# An antibody Fv against a DUF3243 protein

The starting design is an antibody Fv seated on a mostly helical surface of a DUF3243 domain-containing protein from Clostridiales Family XVII. Incertae Sedis.

Target: MAKGVPGSFRDLKSRTAEKLRKGENDVPEDVVEMGNSMLNAGVEPKSPQDRVAKRMWKNSGPREKEALAGMVTRMAKDDNEKS

Starting design: VH: EVQLVESGGGLVQPGGSLRLSCAASGFTFSDYGMNWVRQAPGKGLEWVGEIQNYKIALTTHYAESVKGRFTISRDDSKNSLYLQMNSLKTEDTAVYYCARAPDVFGLVLDPNRNVGPWGQGTTVTVSS VL: DIVMTQTPLSLSVTPGQPASISCKSSQSLKNLFGNSELNWVLQKPGQSPQRLIYEASNRDSGVPDRFSGSGSGTDFTLKISRVEAEDVGVYYCMQSYAWDTFGQGTKLEIK

A model of the two together, with the target as the first chain:
Amino acid sequence: MAKGVPGSFRDLKSRTAEKLRKGENDVPEDVVEMGNSMLNAGVEPKSPQDRVAKRMWKNSGPREKEALAGMVTRMAKDDNEKS
Amino acid sequence: EVQLVESGGGLVQPGGSLRLSCAASGFTFSDYGMNWVRQAPGKGLEWVGEIQNYKIALTTHYAESVKGRFTISRDDSKNSLYLQMNSLKTEDTAVYYCARAPDVFGLVLDPNRNVGPWGQGTTVTVSS
Amino acid sequence: DIVMTQTPLSLSVTPGQPASISCKSSQSLKNLFGNSELNWVLQKPGQSPQRLIYEASNRDSGVPDRFSGSGSGTDFTLKISRVEAEDVGVYYCMQSYAWDTFGQGTKLEIK
Repeated sequence: MAKGVPGSFRDLKSRTAEKLRKGENDVPEDVVEMGNSMLNAGVEPKSPQDRVAKRMWKNSGPREKEALAGMVTRMAKDDNEKS
Repeated sequence: EVQLVESGGGLVQPGGSLRLSCAASGFTFSDYGMNWVRQAPGKGLEWVGEIQNYKIALTTHYAESVKGRFTISRDDSKNSLYLQMNSLKTEDTAVYYCARAPDVFGLVLDPNRNVGPWGQGTTVTVSS
Repeated sequence: DIVMTQTPLSLSVTPGQPASISCKSSQSLKNLFGNSELNWVLQKPGQSPQRLIYEASNRDSGVPDRFSGSGSGTDFTLKISRVEAEDVGVYYCMQSYAWDTFGQGTKLEIK
């Protein structure tokens, strides 16, 4: 059980959605930290979606990572509003 | 025509506050991230900070020299960008420009996306 | 932090002659798509800055084709094939990979 390191893209989204439900600040920054921690820990992709996400993150610069994190945060917000 | 017009500059004492505005027209403002850039007298250009568009959760970033003192915000319904400057120092004396931020991932389809205008600038003087 | 280094810092050119300005970054500016996030900005005397080039080599609308940008990764060049009097001003390179950082500027003057 790796604290603070998501095991998949689905896990990353779920943690992001939980942070939003708790009213945490700086959620997009937390998403960037989680994505970077997955790369640093060598998390193995579990699906084609995970493989694409890892490849995109590995090849992204800081501004691109922020844009991706913002999109993930908005997706998680939309998911919370639907449930 | 793409236009950016800064306003709100003036003379202020150290420790004071000032709010700058940037009025945008001629493009879909809500599709763009926006930058503040400044130029001290006789010096080069210095980036101040950026606010992203709503698709990227309106995230902000700041140069270390202004972090904690300056706040960027935007009101897409008024096509306006703002810079709230608190705890001003003499080193903040400059002409302040607003500009569109780079289009991350090339998702902006506005026909004016390849025009790089800056505003005319507004002068902030921080002096005793 | 990304450091942007321009050379030369000033340049004096006879009208009609070419000019070349170099910009080097302390790290690669290549984005996810392999494009370099390098911009060239001109500030003419008494005027606001204006962007000339984005993504190392793309001219903004209305920029004359005598301006050309080249380079990738860390090493970039702006060339003016035939300098005109209206080209006088300060040229900045600016990285937009990790937010924004400007070079020191290159002052172009006419001889």

All structures and binding effects here are computed predictions, and experiments might disagree. Numbering runs sequentially along each chain; antibody residues are marked VH or VL, and unmarked residues belong to the target.

Target R63 forms salt bridges with VH E50 and VL D100, lies against VH P102, and hydrogen-bonds with CDR-L3. CDR-H3 covers the helix from R63 to M71, CDR-H2 reaches P28, E66 and A67, and VL L32 rests on M56 and N59. Each mutant is made from the best design so far, called the parent, and compared with it.

## CDR-L3, CDR-H3 and their neighbours

Mutant 1 is VL A98->Y + VL D100->Y. The alanine touches P62, and the aspartate pairs with R63. Predicted binding is much weaker, and no reliable pose emerges. Losing the salt bridge or crowding the loop with rings could be responsible.

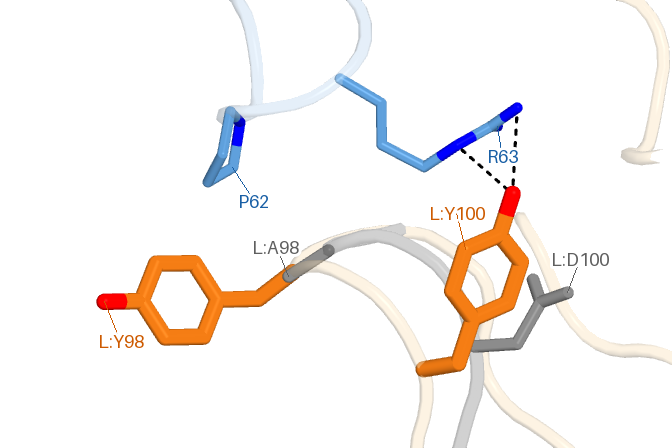
VL A98->Y and VL D100->Y beside P62 and R63, with old side chains gray, new ones orange and target residues blue. In every panel, a dashed line is a polar contact in that particular model; the text counts only contacts that most of the models share.

Mutant 2, VH V104->H + VL A98->I, replaces a valine lying against R63, E64 and A67, along with the alanine on P62. The pair is expected to hurt greatly. The Fv cannot be placed with confidence, perhaps because one or both sites lack room for a larger residue.

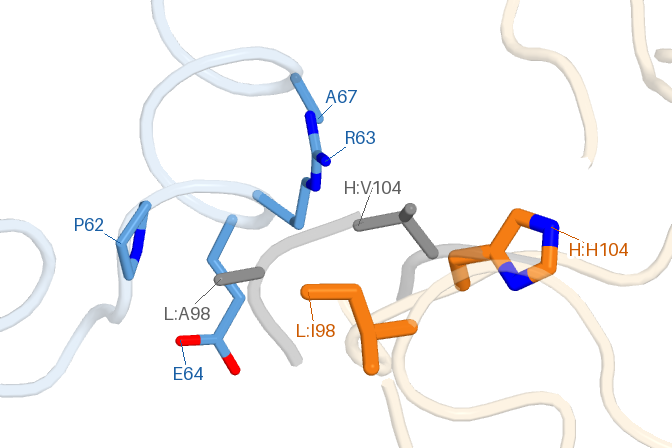
VH V104->H and VL A98->I with target P62, R63, E64 and A67.

Mutant 3 is VH T59->I + VH F105->P. The threonine meets P28 and E66, while the phenylalanine spans E64, A67, L68 and M71. Predicted binding is essentially unchanged, so the parent stays. Isoleucine keeps the threonine's partners, whereas proline only grazes E64. VH L107 now reaches A67, which may offset the missing ring.

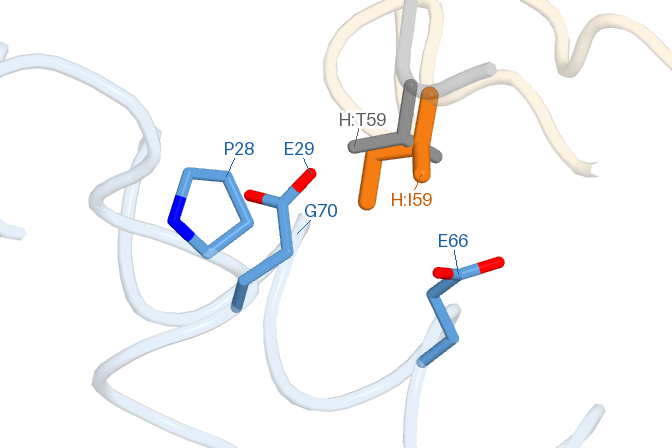
VH T59->I with target P28, E29, E66 and G70.

Mutant 4, VH F105->I + VL W99->N, changes the same phenylalanine and a tryptophan that rests on E66 and has a backbone hydrogen bond with R63. The predicted effect is negative, and the pose is uncertain. Since the VH ring was dispensable in mutant 3, losing the tryptophan seems the likelier cause.

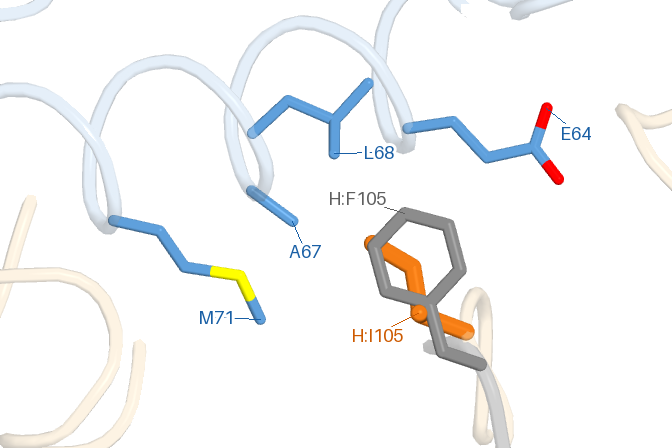
VH F105->I with target E64, A67, L68 and M71.

Mutant 5 is VH K55->Q + VH F105->L. The lysine skims G70, M71 and R74; the phenylalanine lies along the helix from E64 to M71. Predicted binding is stronger, and this becomes the parent. Glutamine stays peripheral, and leucine holds E64, A67 and L68 but gives up M71. Removing a positive charge near R74 may ease repulsion, or leucine may fit better; the effects cannot be separated.

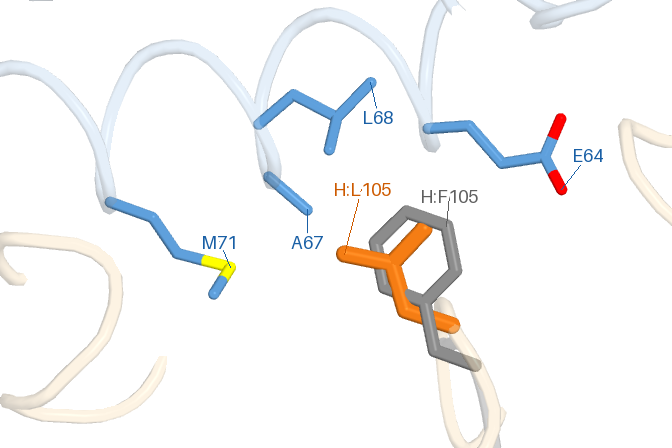
VH F105->L with target E64, A67, L68 and M71.

Mutant 6, VH E50->W + VH L105->Y, replaces a salt-bridge partner of R63 and the new leucine on E64, A67 and L68. The predicted effect is strongly negative, with no dependable pose. A bulky, neutral tryptophan cannot balance arginine's charge, a plausible cause, although the tyrosine may contribute.

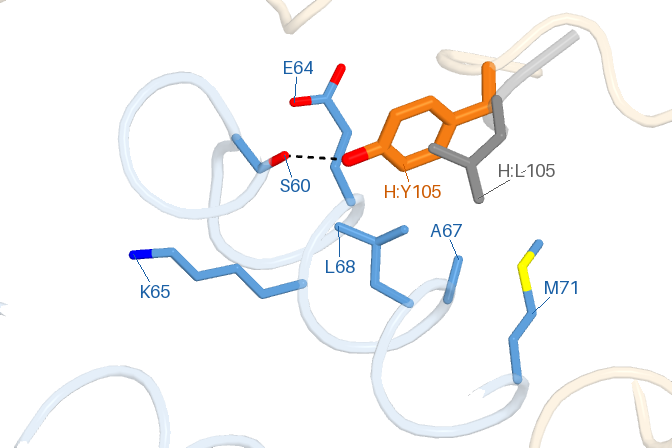
VH L105->Y among target residues including E64, A67, L68 and M71.

Mutant 7 combines VH N35->D + VL N31->H + VL W99->Q. The VH asparagine brushes R63, the VL asparagine brushes N59 and E64, and in this parent the tryptophan covers P62, R63 and E66. The combination is expected to hurt severely. No trustworthy pose remains, possibly because glutamine cannot replace the broad face of the indole ring.

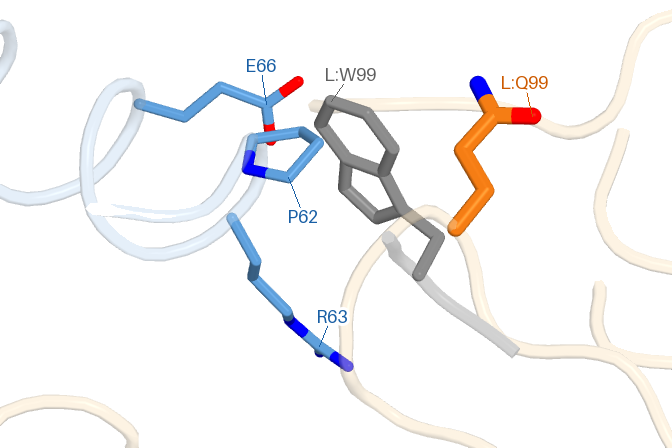
VL W99->Q with target P62, R63 and E66.

Mutant 8, VH Y54->F + VL W99->S, alters that tryptophan and a tyrosine that lies against R74 and hydrogen-bonds to it. Predicted binding is weaker. Serine offers only a backbone hydrogen bond with R63, and phenylalanine, lacking the hydroxyl, settles on E66, A67 and G70. Elsewhere VH I56 moves from A67 to T73 and K77, VH A57 leaves G70, VH T59 leaves P28, and VH N35 gains a hydrogen bond to R63. The shift suggests that one or both old residues help position the Fv.

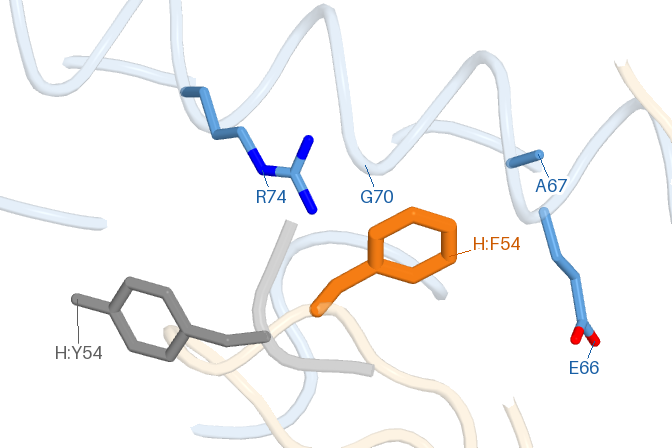
VH Y54->F with target E66, A67, G70 and R74, the parent superimposed on the new pose.

Mutant 9 is VL Y97->W + VL A98->L. The tyrosine lies over G61 and P62, and the alanine adjoins P62. Predicted binding is far weaker, and the placement is unreliable. CDR-L3 may sit too close to the start of this helix to accept extra bulk.

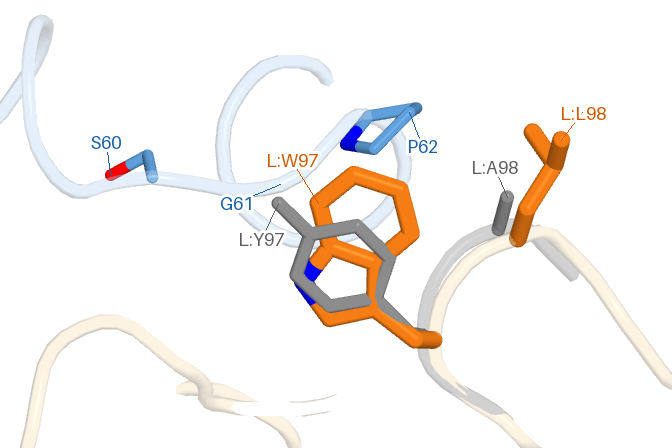
VL Y97->W and VL A98->L with target S60, G61 and P62.

## CDR-H2 and the helix from A67 to R74

Mutant 10 is VH Q55->I + VH I56->L + VH L105->F. The glutamine skims G70, M71 and R74, the isoleucine touches A67, and the leucine meets E64, A67 and L68. The predicted effect is negative. VH I55 remains peripheral, VH L56 and VH F105 each add M71, and VH Y54 gains a backbone hydrogen bond with R74. These added contacts do not explain the result, though both substitutions from mutant 5 are lost.

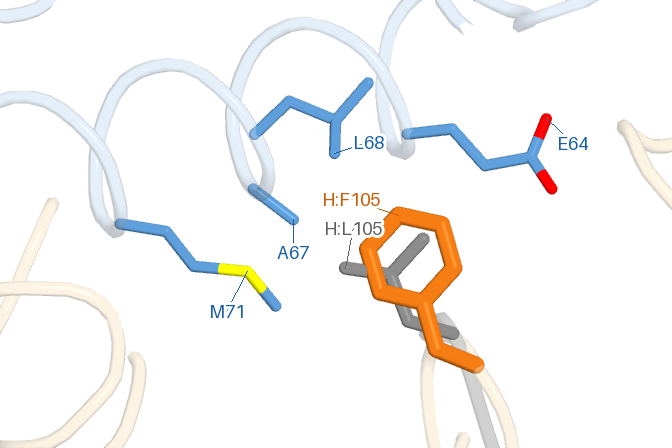
VH L105->F with target E64, A67, L68 and M71.

Mutant 11 is VH Y54->E + VH I56->L + VL N58->K. The tyrosine hydrogen-bonds to R74, the isoleucine touches A67, and the asparagine has no lasting target contact. This set is expected to help and is carried forward. Glutamate forms a salt bridge with R74, leucine spans A67 and M71, and lysine finds no steady partner.

Nearby, VH A57 gains T73 and VH H61 hydrogen-bonds to E66, although VH E50 nears the like-charged E66, VH V104 loses A67 and VH L105 loses E64. Charge pairing with R74 is an attractive explanation, but no mutant isolates it.

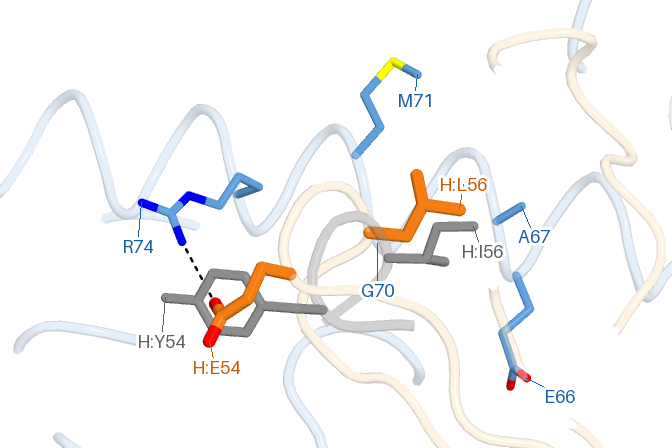
VH Y54->E and VH I56->L with target residues including A67, M71 and R74.

Mutant 12, VH L56->W + VH A57->H, changes the leucine on A67 and M71 and the alanine on G70 and T73. The predicted effect is sharply negative, leaving no credible pose. Target A67 and G70 probably let CDR-H2 approach closely, so rings could push it away.

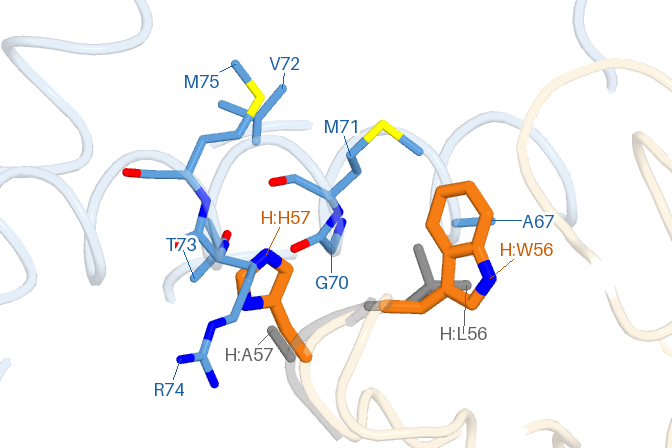
VH L56->W and VH A57->H with target A67, G70, M71 and T73, the mutant superimposed on the parent's pose.

## CDR-H3 and the VL loops

Mutant 13 is VH L107->F + VL N31->F. The leucine rests on M71, and the asparagine lightly meets N59 and E64. The pair is expected to hurt. The new rings contact M71 and E64, respectively. VH V104 regains A67 and VL Y97 hydrogen-bonds to the G61 backbone, but VL L32 loses N59 and VL Y97 loses P62. The added bulk may unsettle useful VL packing.

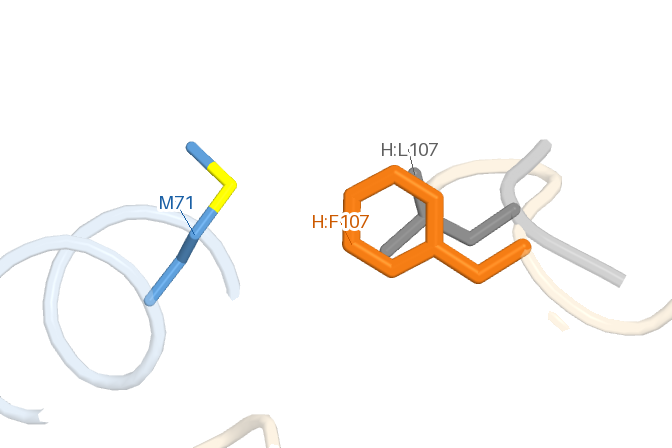
VH L107->F beside target M71.

Mutant 14 is VH T59->V + VH P102->W + VL Y97->D. The threonine touches P28, the proline R63, and the tyrosine G61 and P62. Predicted binding is much weaker, with no well-defined pose. Tryptophan may crowd R63, while aspartate would remove the aromatic cover beside it.

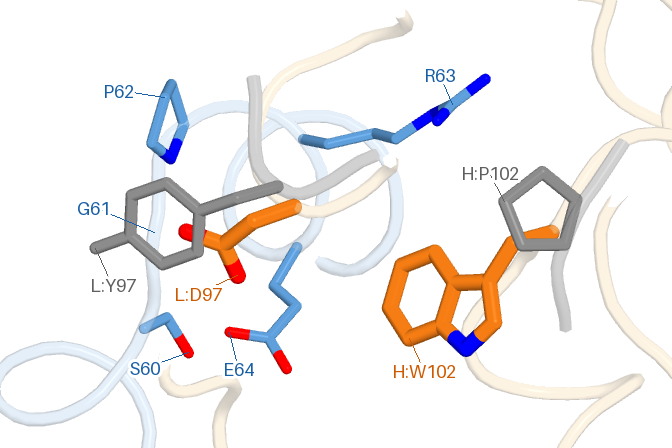
VH P102->W and VL Y97->D with target S60 through E64, the mutant superimposed on the parent's pose.

Mutant 15, VH D110->E + VL E37->D, changes the lengths of two acidic residues, neither in steady contact with the target. The predicted effect is positive, and both are kept. VH E110 still has no regular partner, VL D37 lies near the like-charged E64, and VH N35 gains a hydrogen bond to R63. The direct contacts do not explain the gain; an indirect adjustment around R63 is possible.

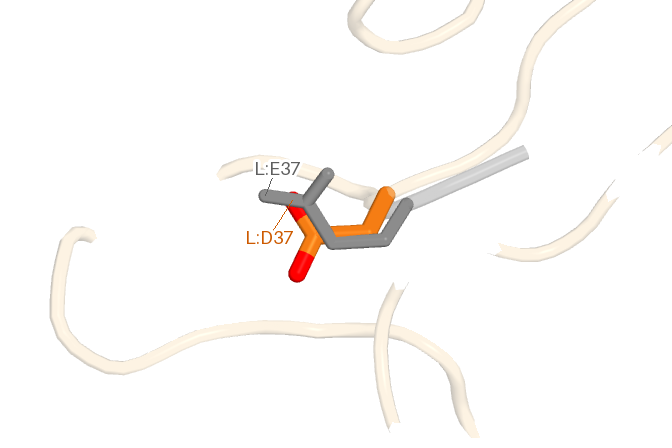
VL E37->D, with no target residue near enough to be drawn.

## The whole interface

Mutant 15 is the best design overall, with much stronger predicted binding than the start and a moderately confident modelled interface. It carries VH Y54->E + VH K55->Q + VH I56->L + VH F105->L + VH D110->E + VL E37->D + VL N58->K.

Final design: VH: EVQLVESGGGLVQPGGSLRLSCAASGFTFSDYGMNWVRQAPGKGLEWVGEIQNEQLALTTHYAESVKGRFTISRDDSKNSLYLQMNSLKTEDTAVYYCARAPDVLGLVLEPNRNVGPWGQGTTVTVSS VL: DIVMTQTPLSLSVTPGQPASISCKSSQSLKNLFGNSDLNWVLQKPGQSPQRLIYEASKRDSGVPDRFSGSGSGTDFTLKISRVEAEDVGVYYCMQSYAWDTFGQGTKLEIK

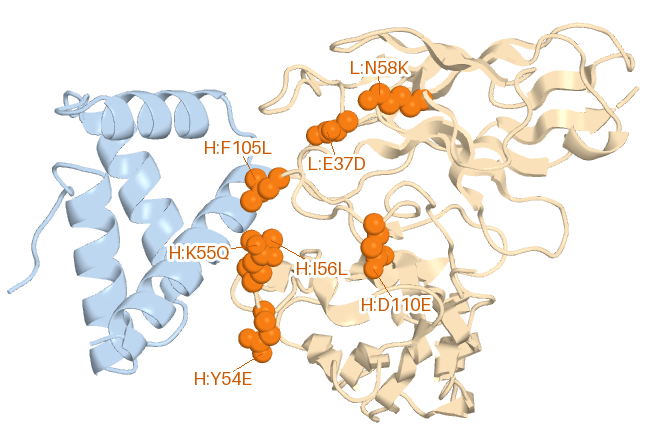
The final complex, with the target pale blue, the Fv pale orange and side chains that differ from the start as orange spheres.

The predictions favor acidic partners for the target's arginines: VH E50 and VL D100 for R63, supported by polar VH N35, and VH E54 for R74. Around P62 and R63, they favor aromatic VL Y97 and VL W99 beside compact VL A98, VH P102 and VH V104. Along the helix from A67 to T73, they favor leucines at VH 56, 105 and 107, a small residue at VH 57, and neutral, polar glutamine at VH 55.

Because substitutions always come in groups here, each preference is an inference. The patterns to avoid are removing the acids around R63, trading VL W99 for a smaller polar residue, and forcing bulk into close-fitting sites such as VL 98 and VH 57.